The surface that the binder comes to cover has two main parts, the side of a helix carrying aromatic, aliphatic and basic side chains, and a neighboring stretch of β-strand, with loops and further helical residues around the margin. It belongs to a CMP/dCMP-type deaminase domain-containing protein from the Patescibacteria group. The binder is a helical minibinder of 67 residues.

Target sequence: MLANKNRPSWREYFLKLAEIVKGRSNCLRMSVGVVIVKDKHIISTGYNGTPAGITNCIDGGCKRCKQRHSGELKENERKDLCICIHAEQNALLQTAYHGISTKGAIMYSTTAPCLQCAKHIINAGITEVIFTDNHQDRLGIDLLQKAGIDIEKAR

Starting binder sequence: STAYLDTDPGMREPARLVRQRARAIDDDDPGAFNAAVEEVQRIGEEYELSLDDVLALLELLLEVLDQ

The two are predicted to dock like this:
Amino acid sequence: MLANKNRPSWREYFLKLAEIVKGRSNCLRMSVGVVIVKDKHIISTGYNGTPAGITNCIDGGCKRCKQRHSGELKENERKDLCICIHAEQNALLQTAYHGISTKGAIMYSTTAPCLQCAKHIINAGITEVIFTDNHQDRLGIDLLQKAGIDIEKAR
Amino acid sequence: STAYLDTDPGMREPARLVRQRARAIDDDDPGAFNAAVEEVQRIGEEYELSLDDVLALLELLLEVLDQ
Repeated sequence: MLANKNRPSWREYFLKLAEIVKGRSNCLRMSVGVVIVKDKHIISTGYNGTPAGITNCIDGGCKRCKQRHSGELKENERKDLCICIHAEQNALLQTAYHGISTKGAIMYSTTAPCLQCAKHIINAGITEVIFTDNHQDRLGIDLLQKAGIDIEKAR
Repeated sequence: STAYLDTDPGMREPARLVRQRARAIDDDDPGAFNAAVEEVQRIGEEYELSLDDVLALLELLLEVLDQ
């Protein structure tokens, strides 16, 4: 009998995958990875960065992120000008692009969803969200809970 | 750690397939990475790999894409 490997649970597996996906992020501001799962099958992944066909954020493709990185803008200044798409949004958009339903799916994220992403998560029919790191506020978590979506911070 | 992927007989073909797929990715297509992840999952199923082995293949995918 071979020595047992430390075998991850499905929850641990998908959270580790989300962390791997996070490594593809091209955003100067922060890195987030998301995995959407249905019946233990991965139906989408997403990471934050500039839209398809736009220069990567780390290469200057988002002027607002560049200005924040250089210190010309403060952390929360002019977030309305940011063109980087959130990991949650990208993962959901990929399912729409490929015609795959997210109804009843579970989202695994390296970061708690912000308020804007929570709106999209609700109307996409996601029923559970599991995350590892806090967002700067609880607005997204609170909205998901109000909508009856199971949301949990992974230990 | 992906070091064992080159020396473990059971992982040589899975790792070769992942490297081949990664080199074919159009890095400017955000959907291409998602498709590659799905293929690694299929390889894991085909070769009956443990979840840890699949994670190692996903790490390998990232390493090849980042060179």

All structures and changes in binding described here are computed predictions, not laboratory measurements. Each round introduces mutations into the best design so far, called the reference, and compares the variant with it. The starting design is the first reference, and it cannot be placed on the target with confidence.

Round 1 introduces V37W in helix 3 of the binder, and the variant is predicted to bind less strongly than the reference. A small branched side chain gives way to a bulky indole, but neither design has a reliable position on the target, so no contact can account for the loss. V37 stays.

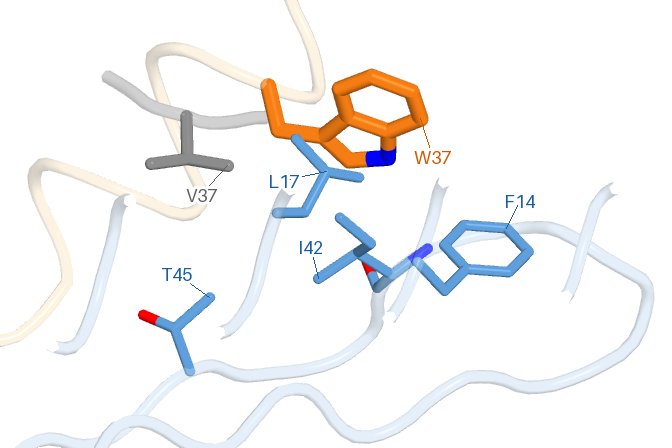
V37W, with the old side chain in gray, the new one in orange, and target residues F14, L17, I42 and T45 in blue. The close-ups each come from a single predicted structure, whose polar contacts are dashed; only those that persist from model to model count as bonds in the text.

In round 2, D52Q in helix 4 is expected to make the design a looser binder than the reference. The mutation removes a negative charge while keeping the site polar. The binding mode remains uncertain, which leaves open whether the charge matters, and D52 is retained.

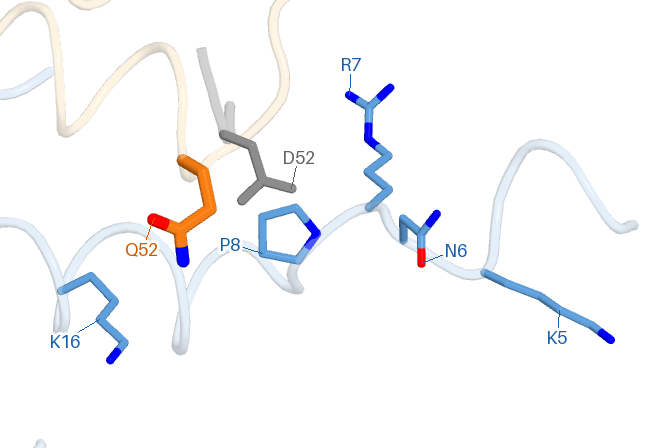
D52Q, shown with target residues N6, R7, P8 and K16.

Round 3 combines L62E+L65Y, and predicted binding is impaired. Two leucines late in helix 4 become an acid and a polar aromatic residue. Without a dependable complex, the loss cannot be traced to a contact or to either mutation, and both are dropped.

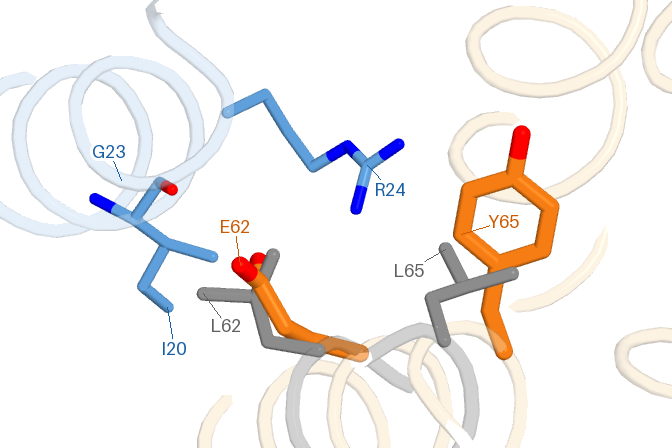
L62E+L65Y, shown with target residues I20, G23 and R24.

The binder with L51W+L55I, in round 4, underperforms the reference in the prediction. Helix 4 receives a much larger side chain at position 51 and a β-branched isomer of leucine at position 55. The placement is still unresolved and offers no explanation, and the starting design remains the reference.

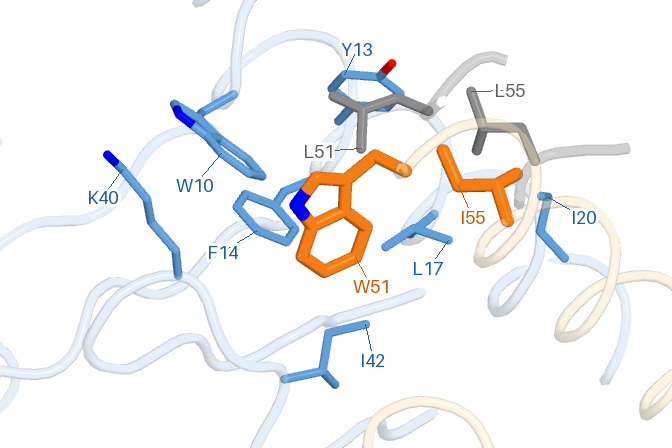
L51W+L55I, shown with target residues W10, Y13, F14, L17 and I20.

In round 5, D52I+D66E lowers computed binding. One aspartate of helix 4 turns hydrophobic, while the other lengthens and keeps its charge. Both variants lacking D52 have now fared worse, which may indicate a preference for aspartate there, although the second mutation and the uncertain docking weaken that inference. Neither mutation is kept.

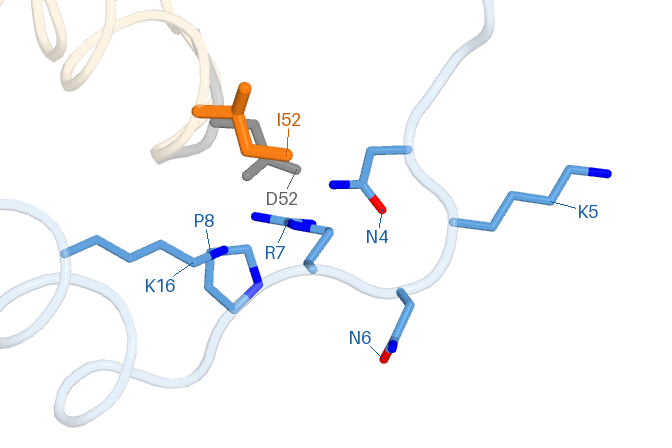
D52I, shown with target residues N6, R7, P8 and K16.

Round 6 tests V37Y+L55I, and the binder bearing this pair is predicted to fall short of the reference. An aromatic residue at position 37 and an isoleucine at position 55 each appear in a losing variant for the second time. Their effects cannot be separated here, and there is again no trustworthy interface to inspect. The reference is unchanged.

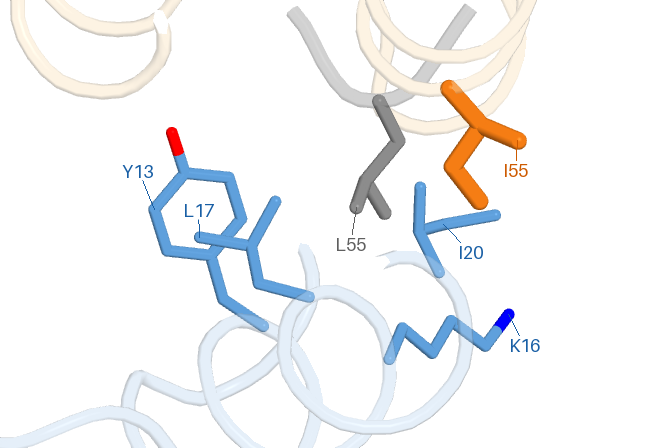
L55I, shown with target residues Y13, K16, L17 and I20.

The P30H+L58V variant of round 7 is predicted to bind more strongly. With it, the binder takes up a well-defined position. H30, in helix 3, rests against Y47 of the target strand and nearby N90, while V58, in helix 4, meets L17 and I20 of the target helix. Histidine offers a polar ring suited to tyrosine and asparagine, and valine is a compact partner for an aliphatic patch. Either mutation could be responsible, and both pass into the new reference.

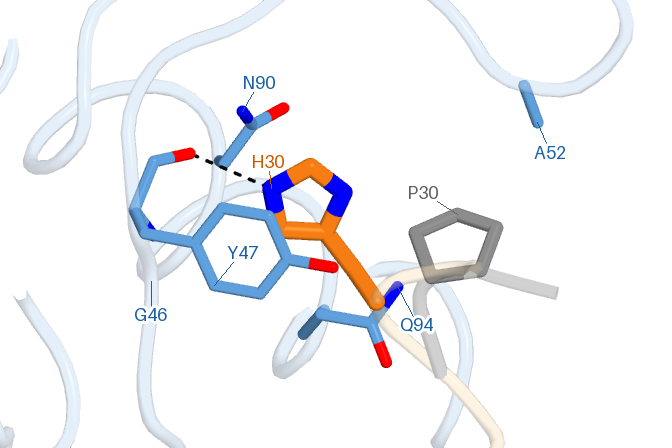
P30H, shown with target residues G46, Y47, N90 and Q94.

In round 8, H30Q is expected to make the design a tighter binder than the reference. Glutamine preserves the packing against target Y47 and N90 and adds a hydrogen bond to the backbone of Y47. Its flexible side chain plausibly brings an amide to a main-chain group that the histidine ring does not engage. Q30 is carried forward.

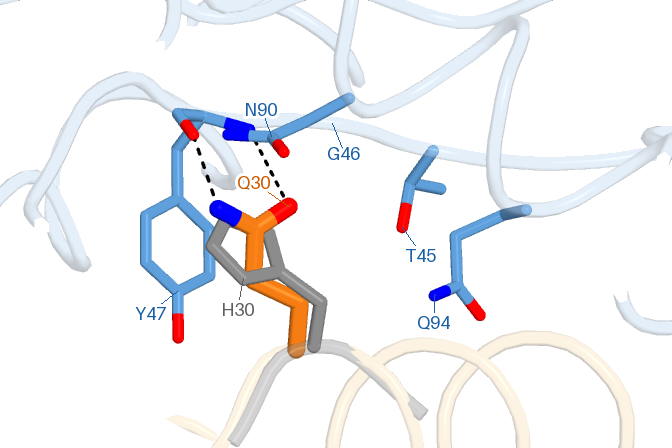
H30Q, shown with target residues T45, G46, Y47 and N90.

Round 9 places Q41T in helix 3, and in terms of modelled binding the variant is impaired. The binder's Q41 lies against target H41 and I42 and forms a hydrogen bond to the backbone of I42. Threonine only grazes target Y13 and I42, and the bond is gone. Although polar, it appears too short to reach the strand backbone, and Q41 stays.

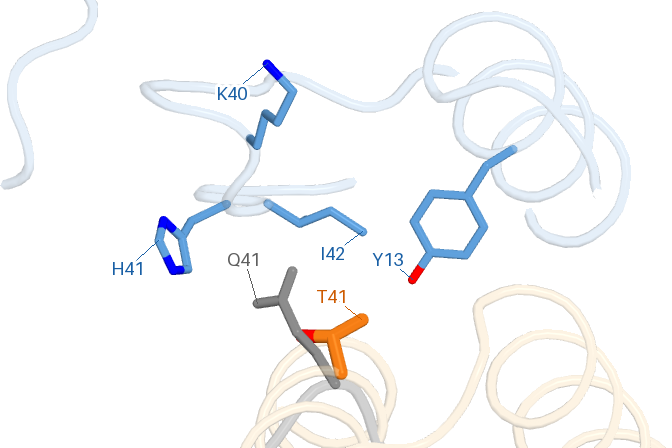
Q41T, shown with target residues Y13, K40, H41 and I42.

The binder with N34T+L51P, in round 10, is predicted to underperform the reference by a wide margin. In helix 3, threonine reproduces the contacts of N34, packing against target S44 and hydrogen bonding to both the backbone and side chain of target T45. In helix 4, L51 touches target P8, W10 and Y13, whereas proline loses W10. Proline also lacks the amide hydrogen used in helical bonding. L51P is therefore the likelier cause, though it is not tested alone, and both mutations are discarded.

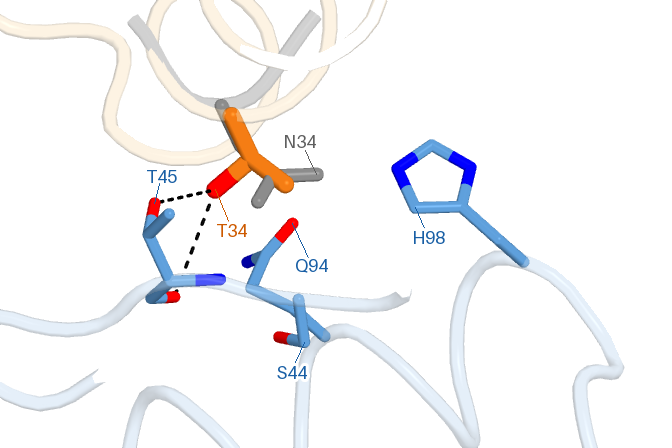
N34T, shown with target residues S44, T45, Q94 and H98.

In round 11, L62T raises predicted binding greatly. L62, in helix 4, presses against target I20 and R24, while the smaller threonine makes only glancing contact with them. The visible gain lies on helix 3, where the binder's N34 now packs against target Q94 and hydrogen bonds to it. One interpretation is that less bulk at position 62 lets the whole binder settle into a better fit, so that reduced contact at one site benefits another. This variant becomes the reference.

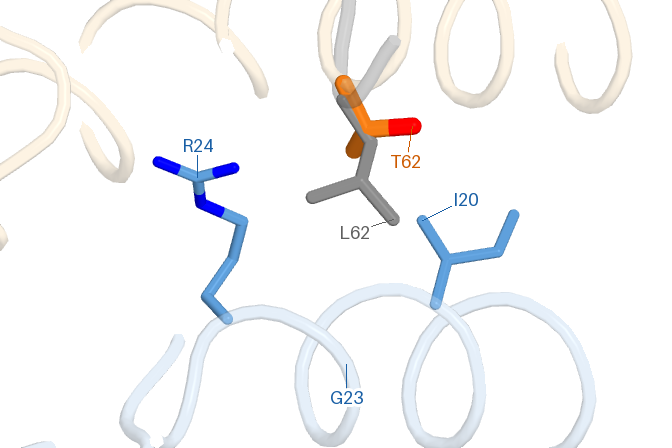
L62T, shown with target residues I20, G23 and R24.

The binder bearing E59V, in round 12, is computed to perform much like the reference. Glutamate and valine at this helix 4 position both lie against target I20, suggesting that the contact needs only some aliphatic carbon. Elsewhere, the binder's D28 gains a salt bridge with target R24 and its F33 reaches target Y47, while hydrogen bonds from binder D27, D28 and N34 to target R24, N56 and Q94, respectively, disappear. These changes may roughly cancel, and E59 is retained.

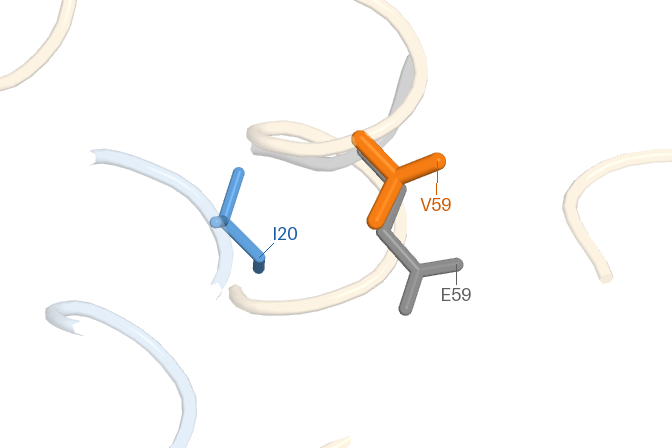
E59V, shown with target residue I20.

The N34L+T62E variant of round 13 is predicted to bind less strongly. Leucine at position 34 touches target S44 and T45, but its side chain cannot form the hydrogen bonds that asparagine makes with target T45 and Q94. Glutamate at position 62 restores fuller contact with target I20 and R24, as in the weaker designs with leucine there. The binder also loses the packing of V37 against target T45 and the salt bridge from D66 to target R24. Both lost polar bonding and renewed bulk could contribute, and the reference stands.

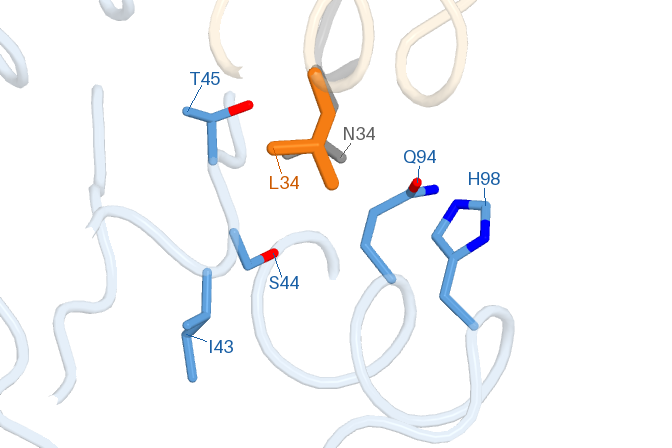
N34L, shown with target residues S44, T45 and Q94.

In round 14, D27E is expected to leave the binder neither appreciably tighter nor looser. This loop residue hydrogen bonds to target R24 through its own backbone, and glutamate does the same. A main-chain contact can reasonably tolerate a longer side chain of the same charge. With no clear gain, the mutation is not adopted.

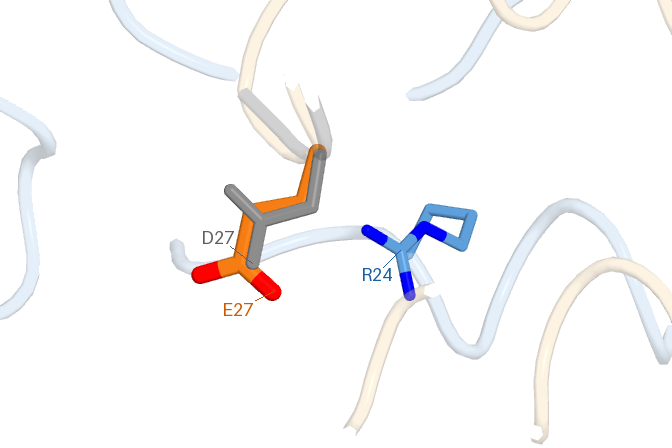
D27E, shown with target residue R24.

Round 15 tests Q41W, and modelled binding is severely impaired. In the current reference, the binder's Q41 hydrogen bonds to target H41 as well as to the backbone of target I42. Tryptophan lies against target F14 and I42 and makes neither bond. In helix 4, binder D52 and V54 also lose touch with target P8 and Y13, respectively, which suggests that the large ring displaces this end of the binder. Q41 is kept.

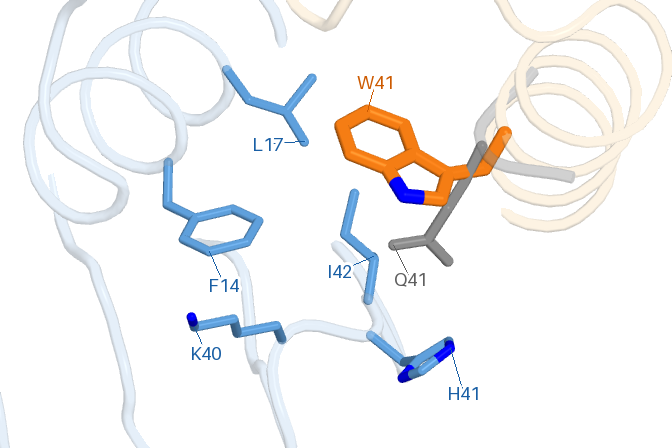
Q41W, shown with target residues F14, L17, H41 and I42.

The binder with N34G+Q41R, in round 16, falls far below the reference in predicted binding. Glycine gives up the hydrogen bonds of N34 to target T45 and Q94, scarcely reaches T45, and generally destabilizes a helix. Arginine keeps packing and hydrogen bonding with target H41 but loses target I42, including the backbone bond, and the binder's E45 no longer bonds to H41. Both attachments to the strand are disturbed together, so their shares of the loss are unknown. Neither mutation is carried forward.

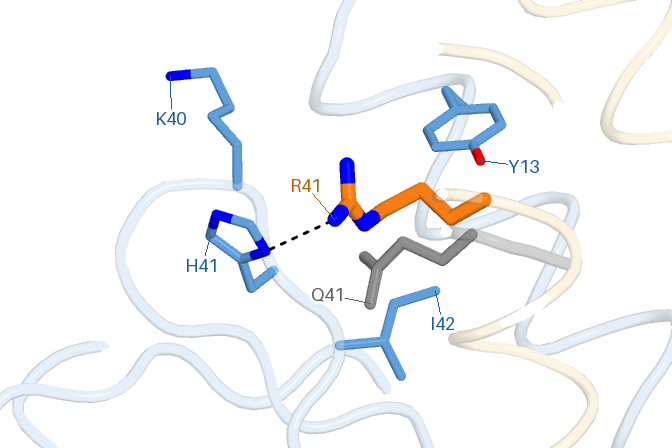
Q41R, shown with target residues Y13, K40, H41 and I42.

In round 17, Q41F lowers computed binding sharply. Phenylalanine finds hydrophobic partners in target Y13, L17 and I42, but forfeits glutamine's hydrogen bonds to target H41 and the I42 backbone. Although binder L55 gains contact with target I20, helix 3 loses the packing of N34 and V37 against target Q94 and T45, along with the bond from E45 to target H41. Every replacement tried at position 41 loses the bond to the strand backbone, and hydrophobic contact apparently cannot make up for it. The reference keeps its glutamine.

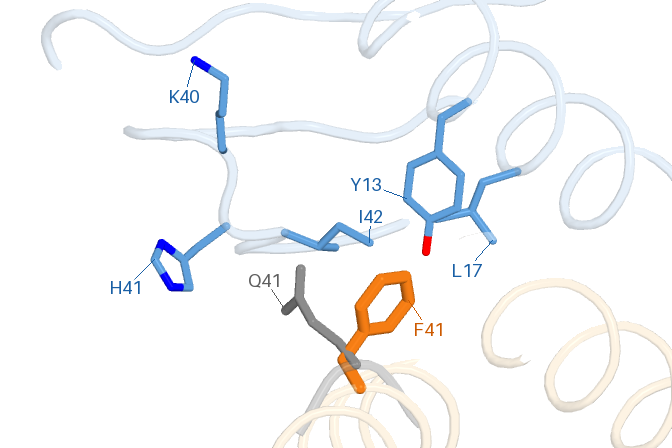
Q41F, shown with target residues Y13, L17, H41 and I42.

The binder bearing D27P+L55I, in round 18, is predicted to outperform the reference. Proline preserves the loop's backbone hydrogen bond to target R24, and isoleucine keeps leucine's contacts with target Y13 and K16 while giving up L17. These contacts do not explain the gain. Proline may stiffen the loop in a useful shape, but neither mutation is isolated. L55I also appears in the losing variants of rounds 4 and 6, which shows how little a paired result says about one member. Both mutations enter the reference.

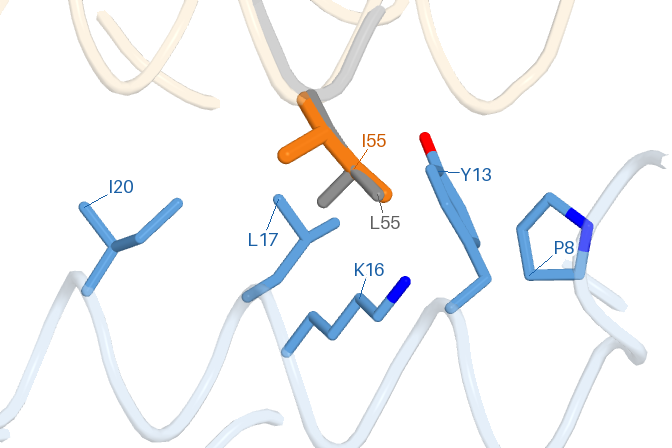
L55I, shown with target residues Y13, K16, L17 and I20.

The T62I variant of round 19 is predicted to bind less strongly. In this reference, T62 rests against target R24, and isoleucine extends the contact to target I20. The binder's V58 in turn loses I20, although its F33 gains target Y47. Isoleucine shares threonine's β-branching, so its greater size or missing hydroxyl is the more probable cause. Crowding near I20 would also fit the results with leucine and glutamate at this position. T62 stays.

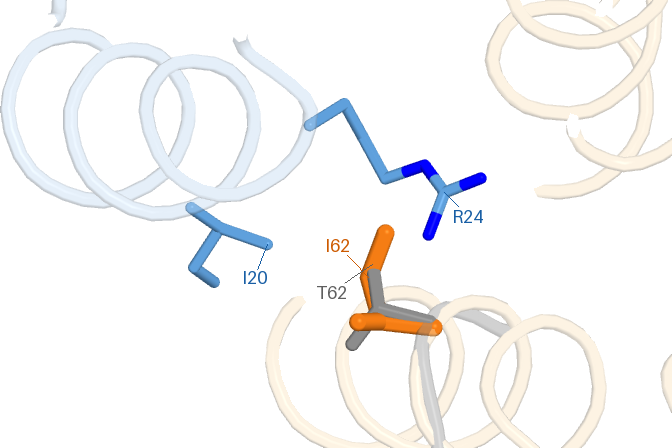
T62I, shown with target residues I20 and R24.

The best design overall is thus the variant from round 18, which differs from the start by D27P+P30Q+L55I+L58V+L62T. It is predicted to bind far better than the starting design, and its interface is modelled with confidence.

Final binder sequence: STAYLDTDPGMREPARLVRQRARAIDPDDQGAFNAAVEEVQRIGEEYELSLDDVIALVELLTEVLDQ

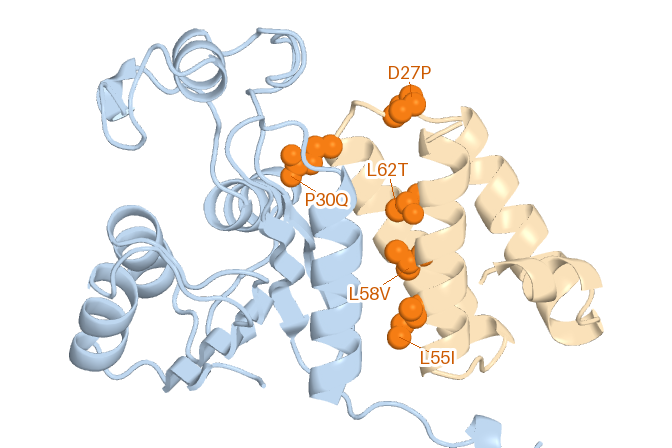
The whole final complex, with the target in pale blue, the binder in pale orange, and the side chains that differ from the start as orange spheres.

Taken together, the predictions favor a binder that meets the target's strand with amide side chains. Along helix 3, Q30, N34 and Q41 hydrogen bond to the backbone of target Y47, T45 and I42, respectively, supported by V37 against target T45 and by E45 bonding to target H41. Single mutations support glutamine at positions 30 and 41. The case for asparagine at position 34 is less direct, since it is only ever replaced alongside another residue.

Against the target's helix, the favored design presents mostly aliphatic side chains on helix 4. L51 covers target P8, W10 and Y13, and V54, I55 and V58 continue along target Y13, K16, L17 and I20. Position 62 does best with the small, polar threonine. It lies beside target R24, which is also held by the binder's F33 and L65, a salt bridge from D66 and the loop backbone at position 27. Positions 27 and 59 tolerate the substitutions tried. The predictions argue against aromatic or shortened side chains at position 41 and larger ones at position 62 and, more tentatively, against proline at position 51 or a side chain unable to hydrogen bond at position 34.